Student: The target is a 4Fe-4S Mo/W bis-MGD-type domain-containing protein from Tissierella.

Target sequence: MQCQICPMKCELNIEENKEDNSYKVSGNRCPQGQKYALKEMTEPSRVVFSRVLLDSGPMSRLHVKTDDIVPSYLKDKFIEIIENTRVKAPVSKGAIIIEDIMNTGINVISTRKVNKI

Starting minibinder: DYPGYTRVERDRLKNGNIIEIWLRKLKDGTFLAIFVLRDKNGNILREERVKEPFKSIDDVVNENFDRLPDEPISFYMPVQ

Structure prediction before any mutation:
Amino acid sequence: MQCQICPMKCELNIEENKEDNSYKVSGNRCPQGQKYALKEMTEPSRVVFSRVLLDSGPMSRLHVKTDDIVPSYLKDKFIEIIENTRVKAPVSKGAIIIEDIMNTGINVISTRKVNKI
Amino acid sequence: DYPGYTRVERDRLKNGNIIEIWLRKLKDGTFLAIFVLRDKNGNILREERVKEPFKSIDDVVNENFDRLPDEPISFYMPVQ
């Protein structure tokens, strides 16, 4: 994990102690780097839900979500890509609509089954 | 404010309106939801207090999308 607090951009190392659910941070050159790393480890995990454009379906948009946690700095870019993506019906529930979005290892999957019309 | 509910999403839409999702997690793991649409000044344009609980966050979001078919919206939702 790279610290974003100052221009030095320290490479942080985070070790989890599962016995007491604590984290040990090293590699920081200032106290703010440790605080930054701990905040990132405790921030709520969130998923993007959006809609892609849908051709030949009963509606013009298809509900989708990411299949993994999306860090907040990528949220707006993911939404932009999703909203400009077009797919054709039919689509199965759980089908991958966008594979490996932005080379993150995260997929965008359909949350609905839609039939072709 | 909605007593017992947590605001899990608040975002500004492209048209300047604000969408909010408030959740209350019940003991059985289901969710009560309130969907709030506000104008740019914070005035409530629409408030929908859903009486029946949802089994999952996916169901909450799908219901909100179905209630706002023409809104250019996306949600950034907690997983737990």
């Amino acid at each position: 994990m790279q610290c974003q607090i100052c221009p030095m951009k320290c490479e942080l190392n985070i070790e989890e102690n599962k016995e007491d659910n604590s984290y040990k941070v090293s590699g920081n050159r200032c106290p703010q780097g440790q605080k930054y790393a701990l905040k990132e480890m405790t921030e709520p995990s969130r998923v993007v839900f959006s809609r892609v454009l849908l051709d030949s379906g009963p509606m013009s948009r298809l509900h989708v979500k990411t299949d993994d946690i999306v860090p907040s700095y990528l949220k707006d870019k993911f939404i932009e890509i999703i909203e400009n993506t077009r797919v054709k019906a039919p689509v199965s529930k759980g089908a991958i609509i966008i594979e490996d979005i932005m080379n993150t290892g995260i997929n965008v999957i359909s949350t609905r089954k839609v039939n072709k019309i | 404010d909605y007593p017992g509910y947590t605001r899990v999403e608040r975002d500004r839409l492209k048209n300047g309106n604000i969408i909010e999702i408030w959740l209350r997690k019940l003991k059985d793991g289901t969710f009560l939801a309130i969907f709030v649409l506000r104008d740019k000044n914070g005035n409530i344009l629409r408030e929908e207090r859903v009486k029946e609980p949802f089994k999952s966050i996916d169901d909450v979001v799908n219901e909100n999308f179905d209630r706002l078919p023409d809104e250019p919206i996306s949600f950034y939702m907690p997983v737990q």

Tutor: All structures and binding effects here are computed predictions, not measurements.

Student: Is binding diminished in the binder's Y76L mutant?

Tutor: Yes, the predicted drop is large. Y76, on the binder's fifth strand, lies against target R46, V48, V70, S72 and K75 and hydrogen-bonds to the backbone of V70 and S72. Leucine has neither the ring nor the hydroxyl, and the mutant has no reliable docked position.

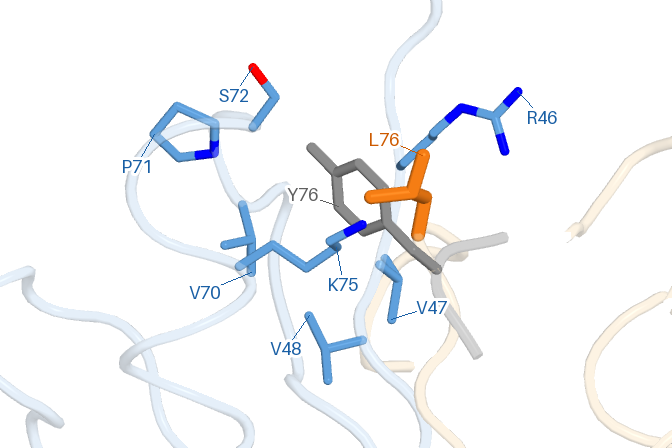
Y76L laid onto the earlier pose near target R46, V70 and S72, with the old side chain gray, the new orange and target residues blue. Dashes in these pictures mark polar contacts in a single prediction; the text goes by what most predictions agree on, which may be fewer bonds.

Student: Does Y76V improve, impair or maintain binding?

Tutor: It is predicted to impair it severely, again leaving the docking uncertain. Valine suits strands, but is shorter still and cannot make tyrosine's side-chain hydrogen bonds. Hydrophobicity alone seems insufficient here.

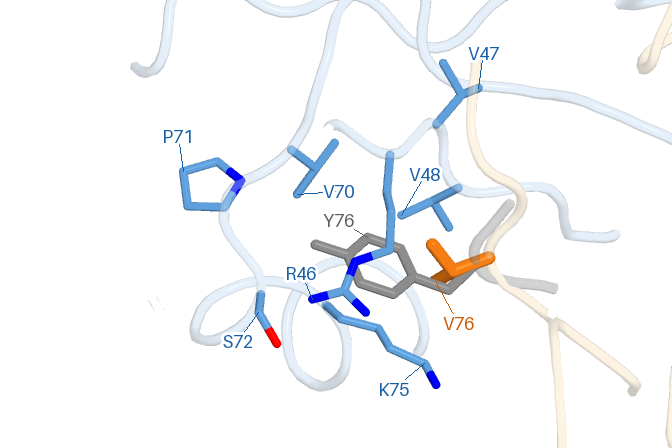
Y76V near target R46, V48, V70 and S72.

Student: Could V61I boost binding?

Tutor: No, it is predicted to reduce binding. V61, on the binder's first helix, rests on target F49. Isoleucine's extra carbon may crowd a snug fit, though the mutant's placement is too uncertain to tell.

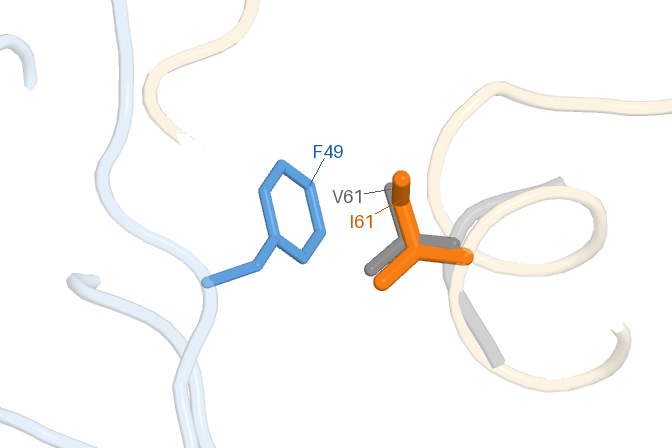
V61I beside target F49.

Student: Should F75L with M77R be avoided?

Tutor: Yes, predicted binding drops. Both sit on the fifth strand, where binder F75 and M77 pair backbone to backbone with target F49 and V47. M77 also leans on F49, a nonpolar spot that may not suit arginine's charge. No trustworthy complex emerges, and either change could be responsible.

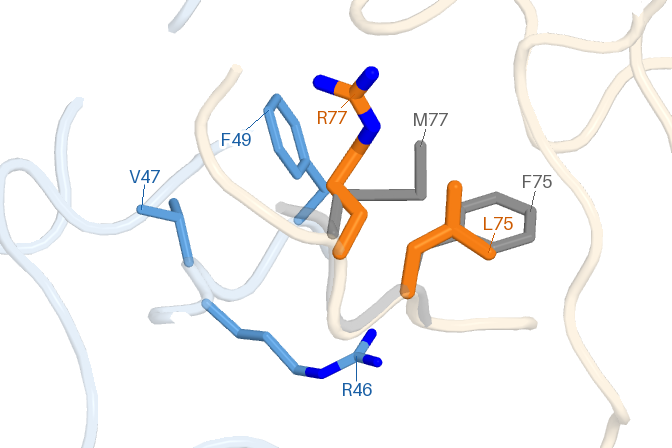
F75L and M77R near target R46, V47 and F49.

Student: Does F65L with V79Y outperform the running best?

Tutor: No, it is predicted to underperform badly, with no settled pose. Helix residue F65 covers target F49, S50, R51 and H63, while loop residue V79 sits against S45 and V47 and bonds to the S45 backbone. Leucine may cover too little, or tyrosine may be too bulky.

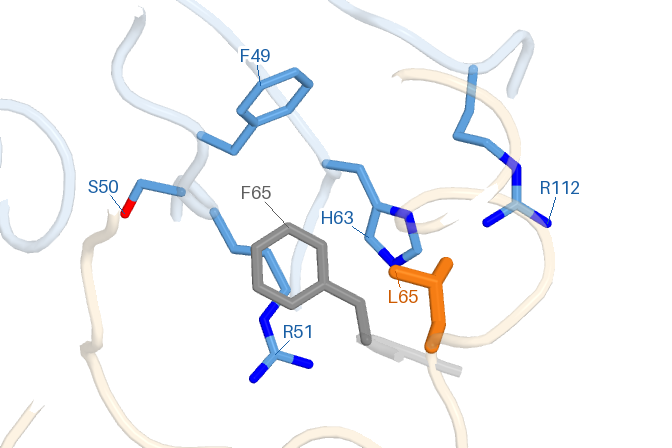
F65L laid onto the earlier pose near target F49, S50, R51 and H63.

Student: What happens to binding with D66E and P69Y?

Tutor: It is expected to fall steeply. Helix residue D66 forms a salt bridge with target R112, and the backbone of loop residue P69 bonds to R51. Glutamate keeps the charge but reaches farther, and tyrosine removes proline's rigidity. Either might matter, but the docking is too doubtful to say.

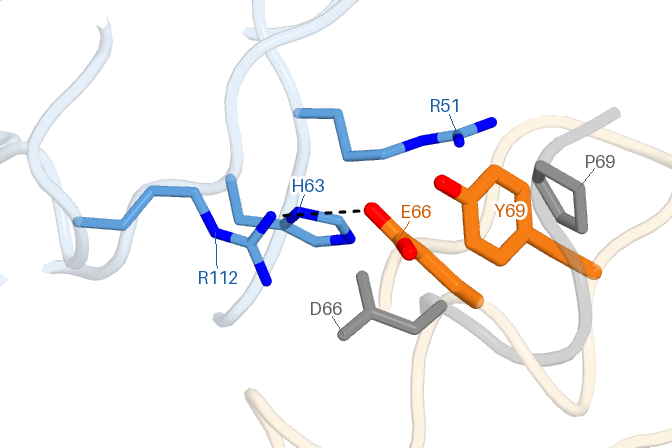
D66E and P69Y near target R51, H63 and R112.

Student: Is binding diminished by T30S with P72D?

Tutor: No, it is predicted to be enhanced, and this becomes the running best. Position 30, on the third strand, makes no lasting target contact either way. Neither does loop residue P72, but D72 forms a salt bridge with target R61, despite lying against the like-charged E83. Binder D70 also engages S60 and R61, while L68 loses its backbone bond to R51. Charge pairing is a plausible cause, though this mutant cannot separate the two changes.

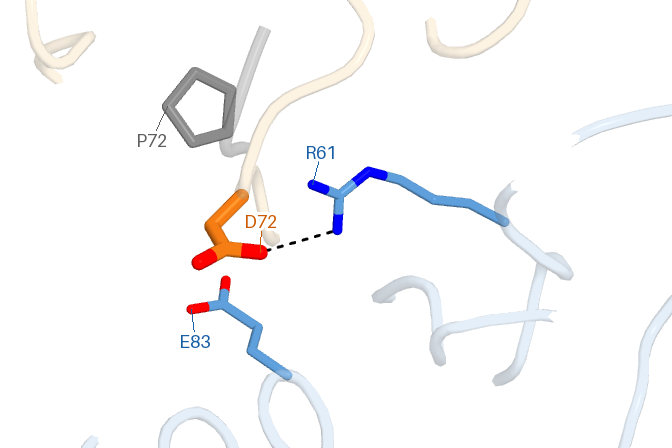
P72D near target R61 and E83.

Student: Does V8I with I73V improve, impair or maintain binding?

Tutor: It is predicted to maintain it, and neither change is kept. V8, on the first strand, has a backbone hydrogen bond to target R46, which I8 only grazes. Loop position 73 just brushes S50, R51 and E83 with either side chain, so these similar residues seem to alter little.

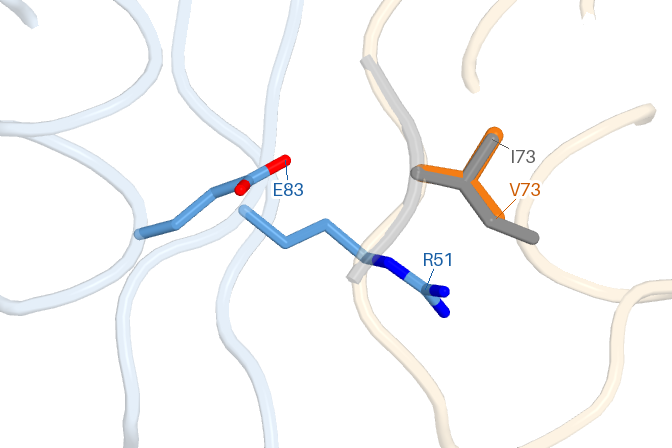
I73V near target R51 and E83.

Student: Could D66H with F75V boost binding?

Tutor: No, it is expected to reduce binding greatly, and no dependable pose appears. Histidine gives up the negative charge that pairs with target R112. Valine could still pair through its backbone with F49, but the missing ring might have supported the binder's strand. Their effects cannot be separated.

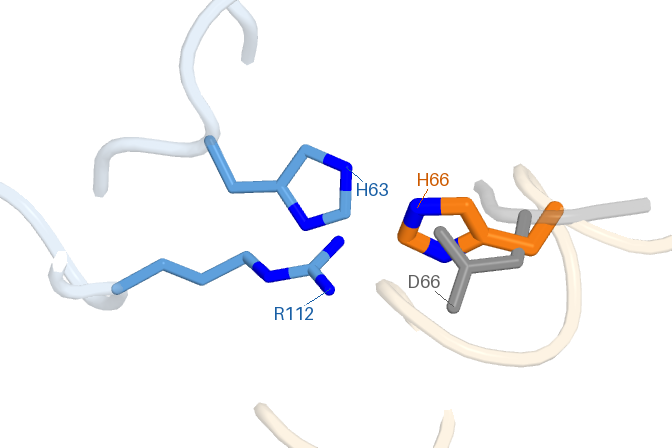
D66H laid onto the earlier pose near target H63 and R112.

Student: Should F54L be avoided?

Tutor: Yes, predicted binding drops sharply, although neither residue at this loop position holds a target contact. Binder D70 loses its hydrogen bond to target S60 and its salt bridge with R61, while binder K14 gains a salt bridge with E83. The ring may support the binder's own fold, but that is an inference.

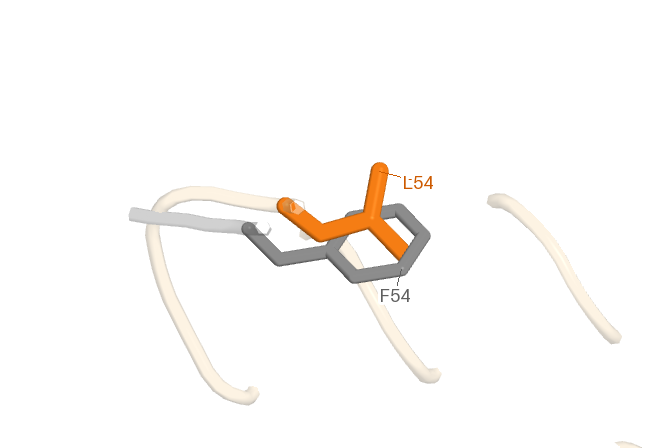
F54L, with no target residue close enough to draw.

Student: Does F75Y with M77Y outperform the running best?

Tutor: No, it is expected to fall far short, and its position on the target is unresolved. Both residues pair with the target's strand. Position 75 gains a polar hydroxyl, and a stiff ring replaces the flexible methionine against target F49. Either could disturb the pairing.

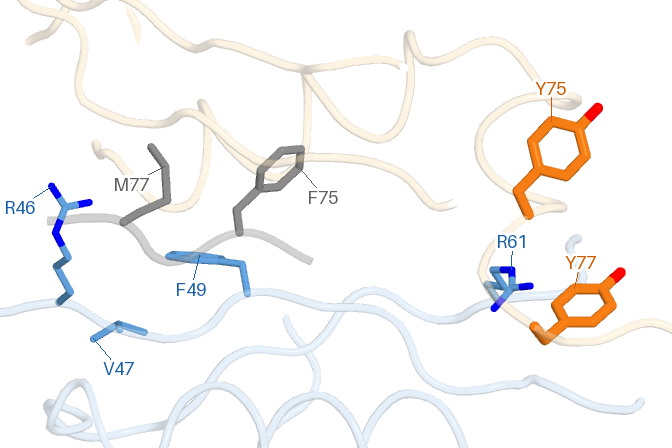
F75Y and M77Y laid onto the earlier pose near target V47, F49 and R61.

Student: What happens to binding with D11S?

Tutor: It is predicted to rise a great deal, making this the running best. Neither residue at this first-strand position keeps contact with the target. Binder N62 now rests against target R112, but that hardly explains so large a gain.

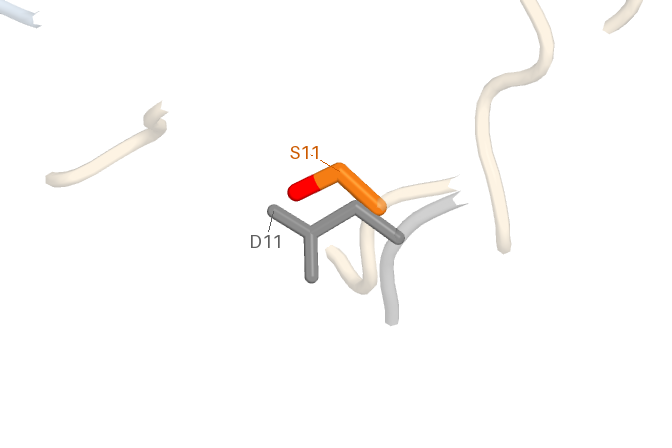
D11S, with no target residue close enough to draw.

Student: Is binding diminished by R49H with V61A?

Tutor: Yes, greatly in the prediction. Binder position 49, on the fourth strand, has no stable target contact before or after. A61 still meets target F49, with a smaller side chain. Binder N62 stops packing against H63 and R112, and D70 loses its bond to S60. New contacts from binder L68 to R51 and P78 to R46 apparently do not compensate.

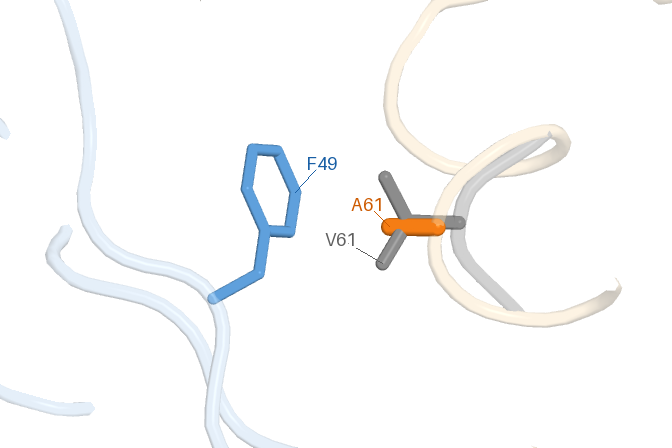
V61A beside target F49.

Student: Does E20D with I57M improve, impair or maintain binding?

Tutor: It is expected to improve it, and both changes enter the running best. Position 20, on the second strand, holds no target contact either way. Helix position 57 lies on target F49 before and after, while binder D58 comes off that ring. Flexible methionine may fit there better, but neither change can be credited alone.

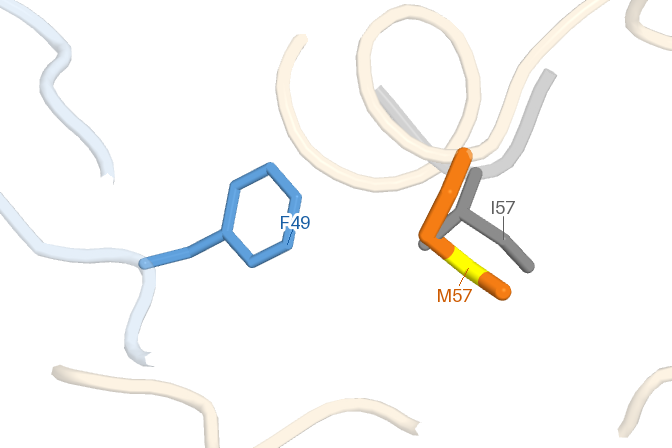
I57M beside target F49.

Student: Could D72P boost binding?

Tutor: No, it is predicted to reduce binding sharply, leaving no convincing pose. Restoring proline removes the charge that pairs with target R61 and constrains the loop. Because S30 remains, this supports the aspartate as the useful part of that earlier pair.

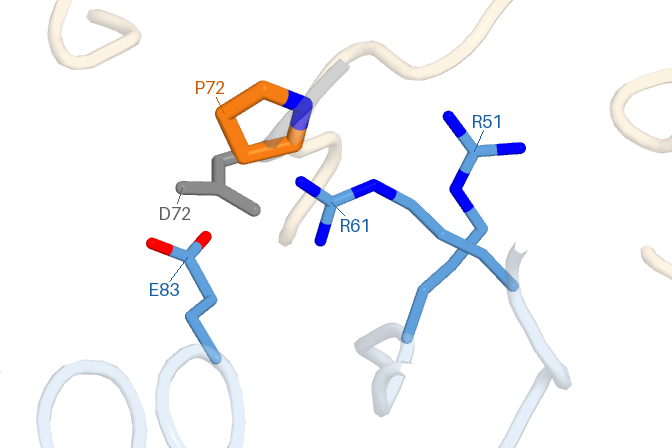
D72P near target R51, R61 and E83.

Student: Should D1S with V61A be avoided?

Tutor: Yes, predicted binding drops heavily. The binder's first residue has no persistent target contact in either form. A61 stays on target F49, but binder M57 leaves it and D70 lets go of S60. The backbone bond to R51 shifts from binder P69 to F65 and L68, and P78 meets R46.

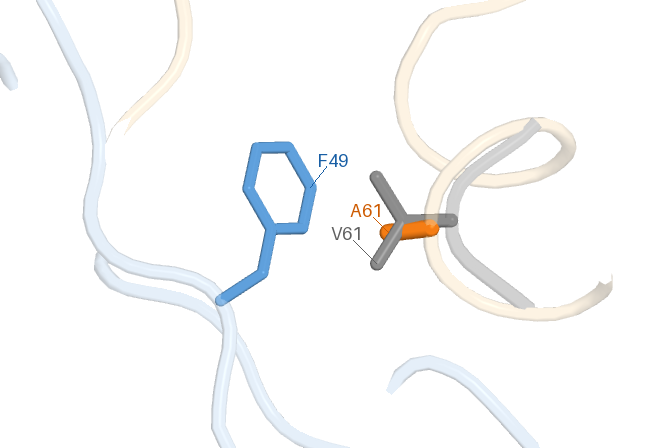
V61A next to target F49.

Student: Does I73A outperform the running best?

Tutor: No, it is predicted to underperform. Like isoleucine, alanine only skims target S50, R51 and E83. Yet binder P69 loses its backbone bond to R51, and D70 its hydrogen bonds to S60 and R61. Binder E9 and K14 gain salt bridges with R46 and E83, and F65 bonds to R51. Since valine is tolerated alongside V8I, a branched side chain may help hold this loop in shape.

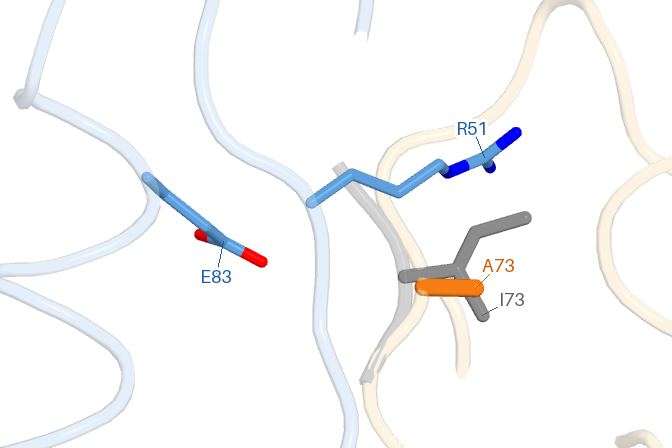
I73A near target R51 and E83.

Student: What happens to binding with V61A and Q80N?

Tutor: It is expected to go far down. The binder's end residue makes no regular target contact as glutamine or asparagine. A61 still touches target F49, but M57, P69 and D70 again lose their holds on F49, R51 and S60, with the same replacement contacts as in the D1S pairing.

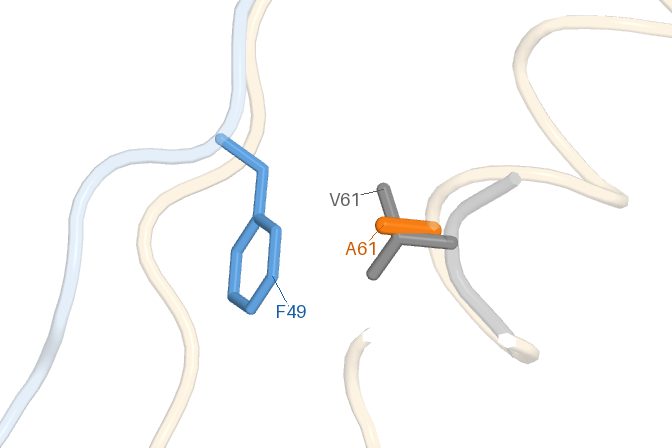
V61A alongside target F49.

Student: Is binding diminished by V61A alone?

Tutor: Yes, the predicted loss is large, with the same rearrangement, so V61A suffices without its partners. A61 reaches target F49, yet neighbouring M57 no longer does. Since isoleucine also fares worse, valine seems to be the size that seats the helix against that ring.

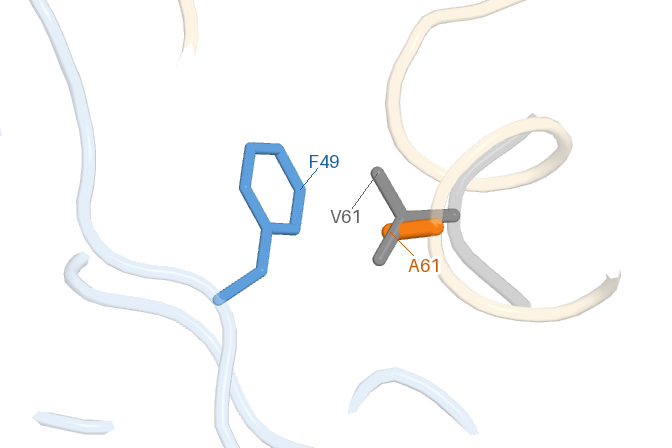
V61A and target F49.

Student: Which design is best overall?

Tutor: The one carrying D11S, E20D, T30S, I57M and P72D. It is predicted to bind far better than the start, with a confidently modelled interface.

Final sequence: DYPGYTRVERSRLKNGNIIDIWLRKLKDGSFLAIFVLRDKNGNILREERVKEPFKSMDDVVNENFDRLPDEDISFYMPVQ

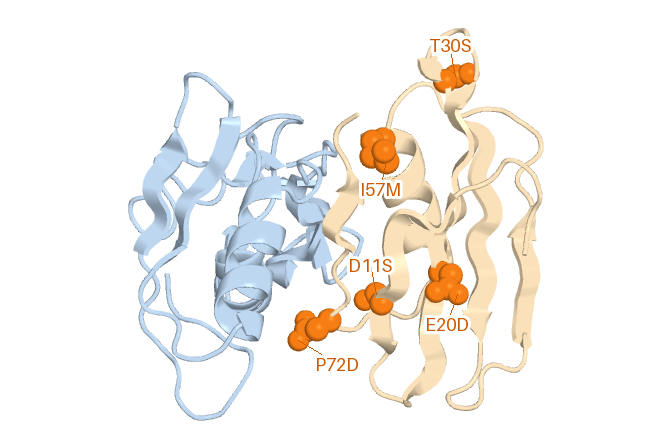
The final complex, with the target pale blue, the binder pale orange and side chains that differ from the start as orange spheres.

Student: What does this target want from a binder?

Tutor: The predictions favor a strand that pairs with target V47 and F49 through binder M77 and F75, extended by V79 against S45. Between them, Y76 offers a ring and a hydroxyl to the site around V70 and S72. Target F49 takes closely fitted nonpolar side chains: M57, V61, F65 and M77.

Around that patch, the modelled interface pairs acids with the target's basic residues: D58 with K65, D66 with R112, and D70 and D72 with R61. Binder N62 hydrogen-bonds to H63 and T111, and S74 to S50 and E83. The predictions also favor serine at 11, phenylalanine at 54 and a branched residue at 73, despite little or no direct contact.

They disfavor leucine or valine at 76, alanine or isoleucine at 61, proline at 72 and alanine at 73. Changes at 65, 66, 69, 75, 77 and 79 also fare poorly, but only appear in pairs, so keeping those residues is the cautious choice.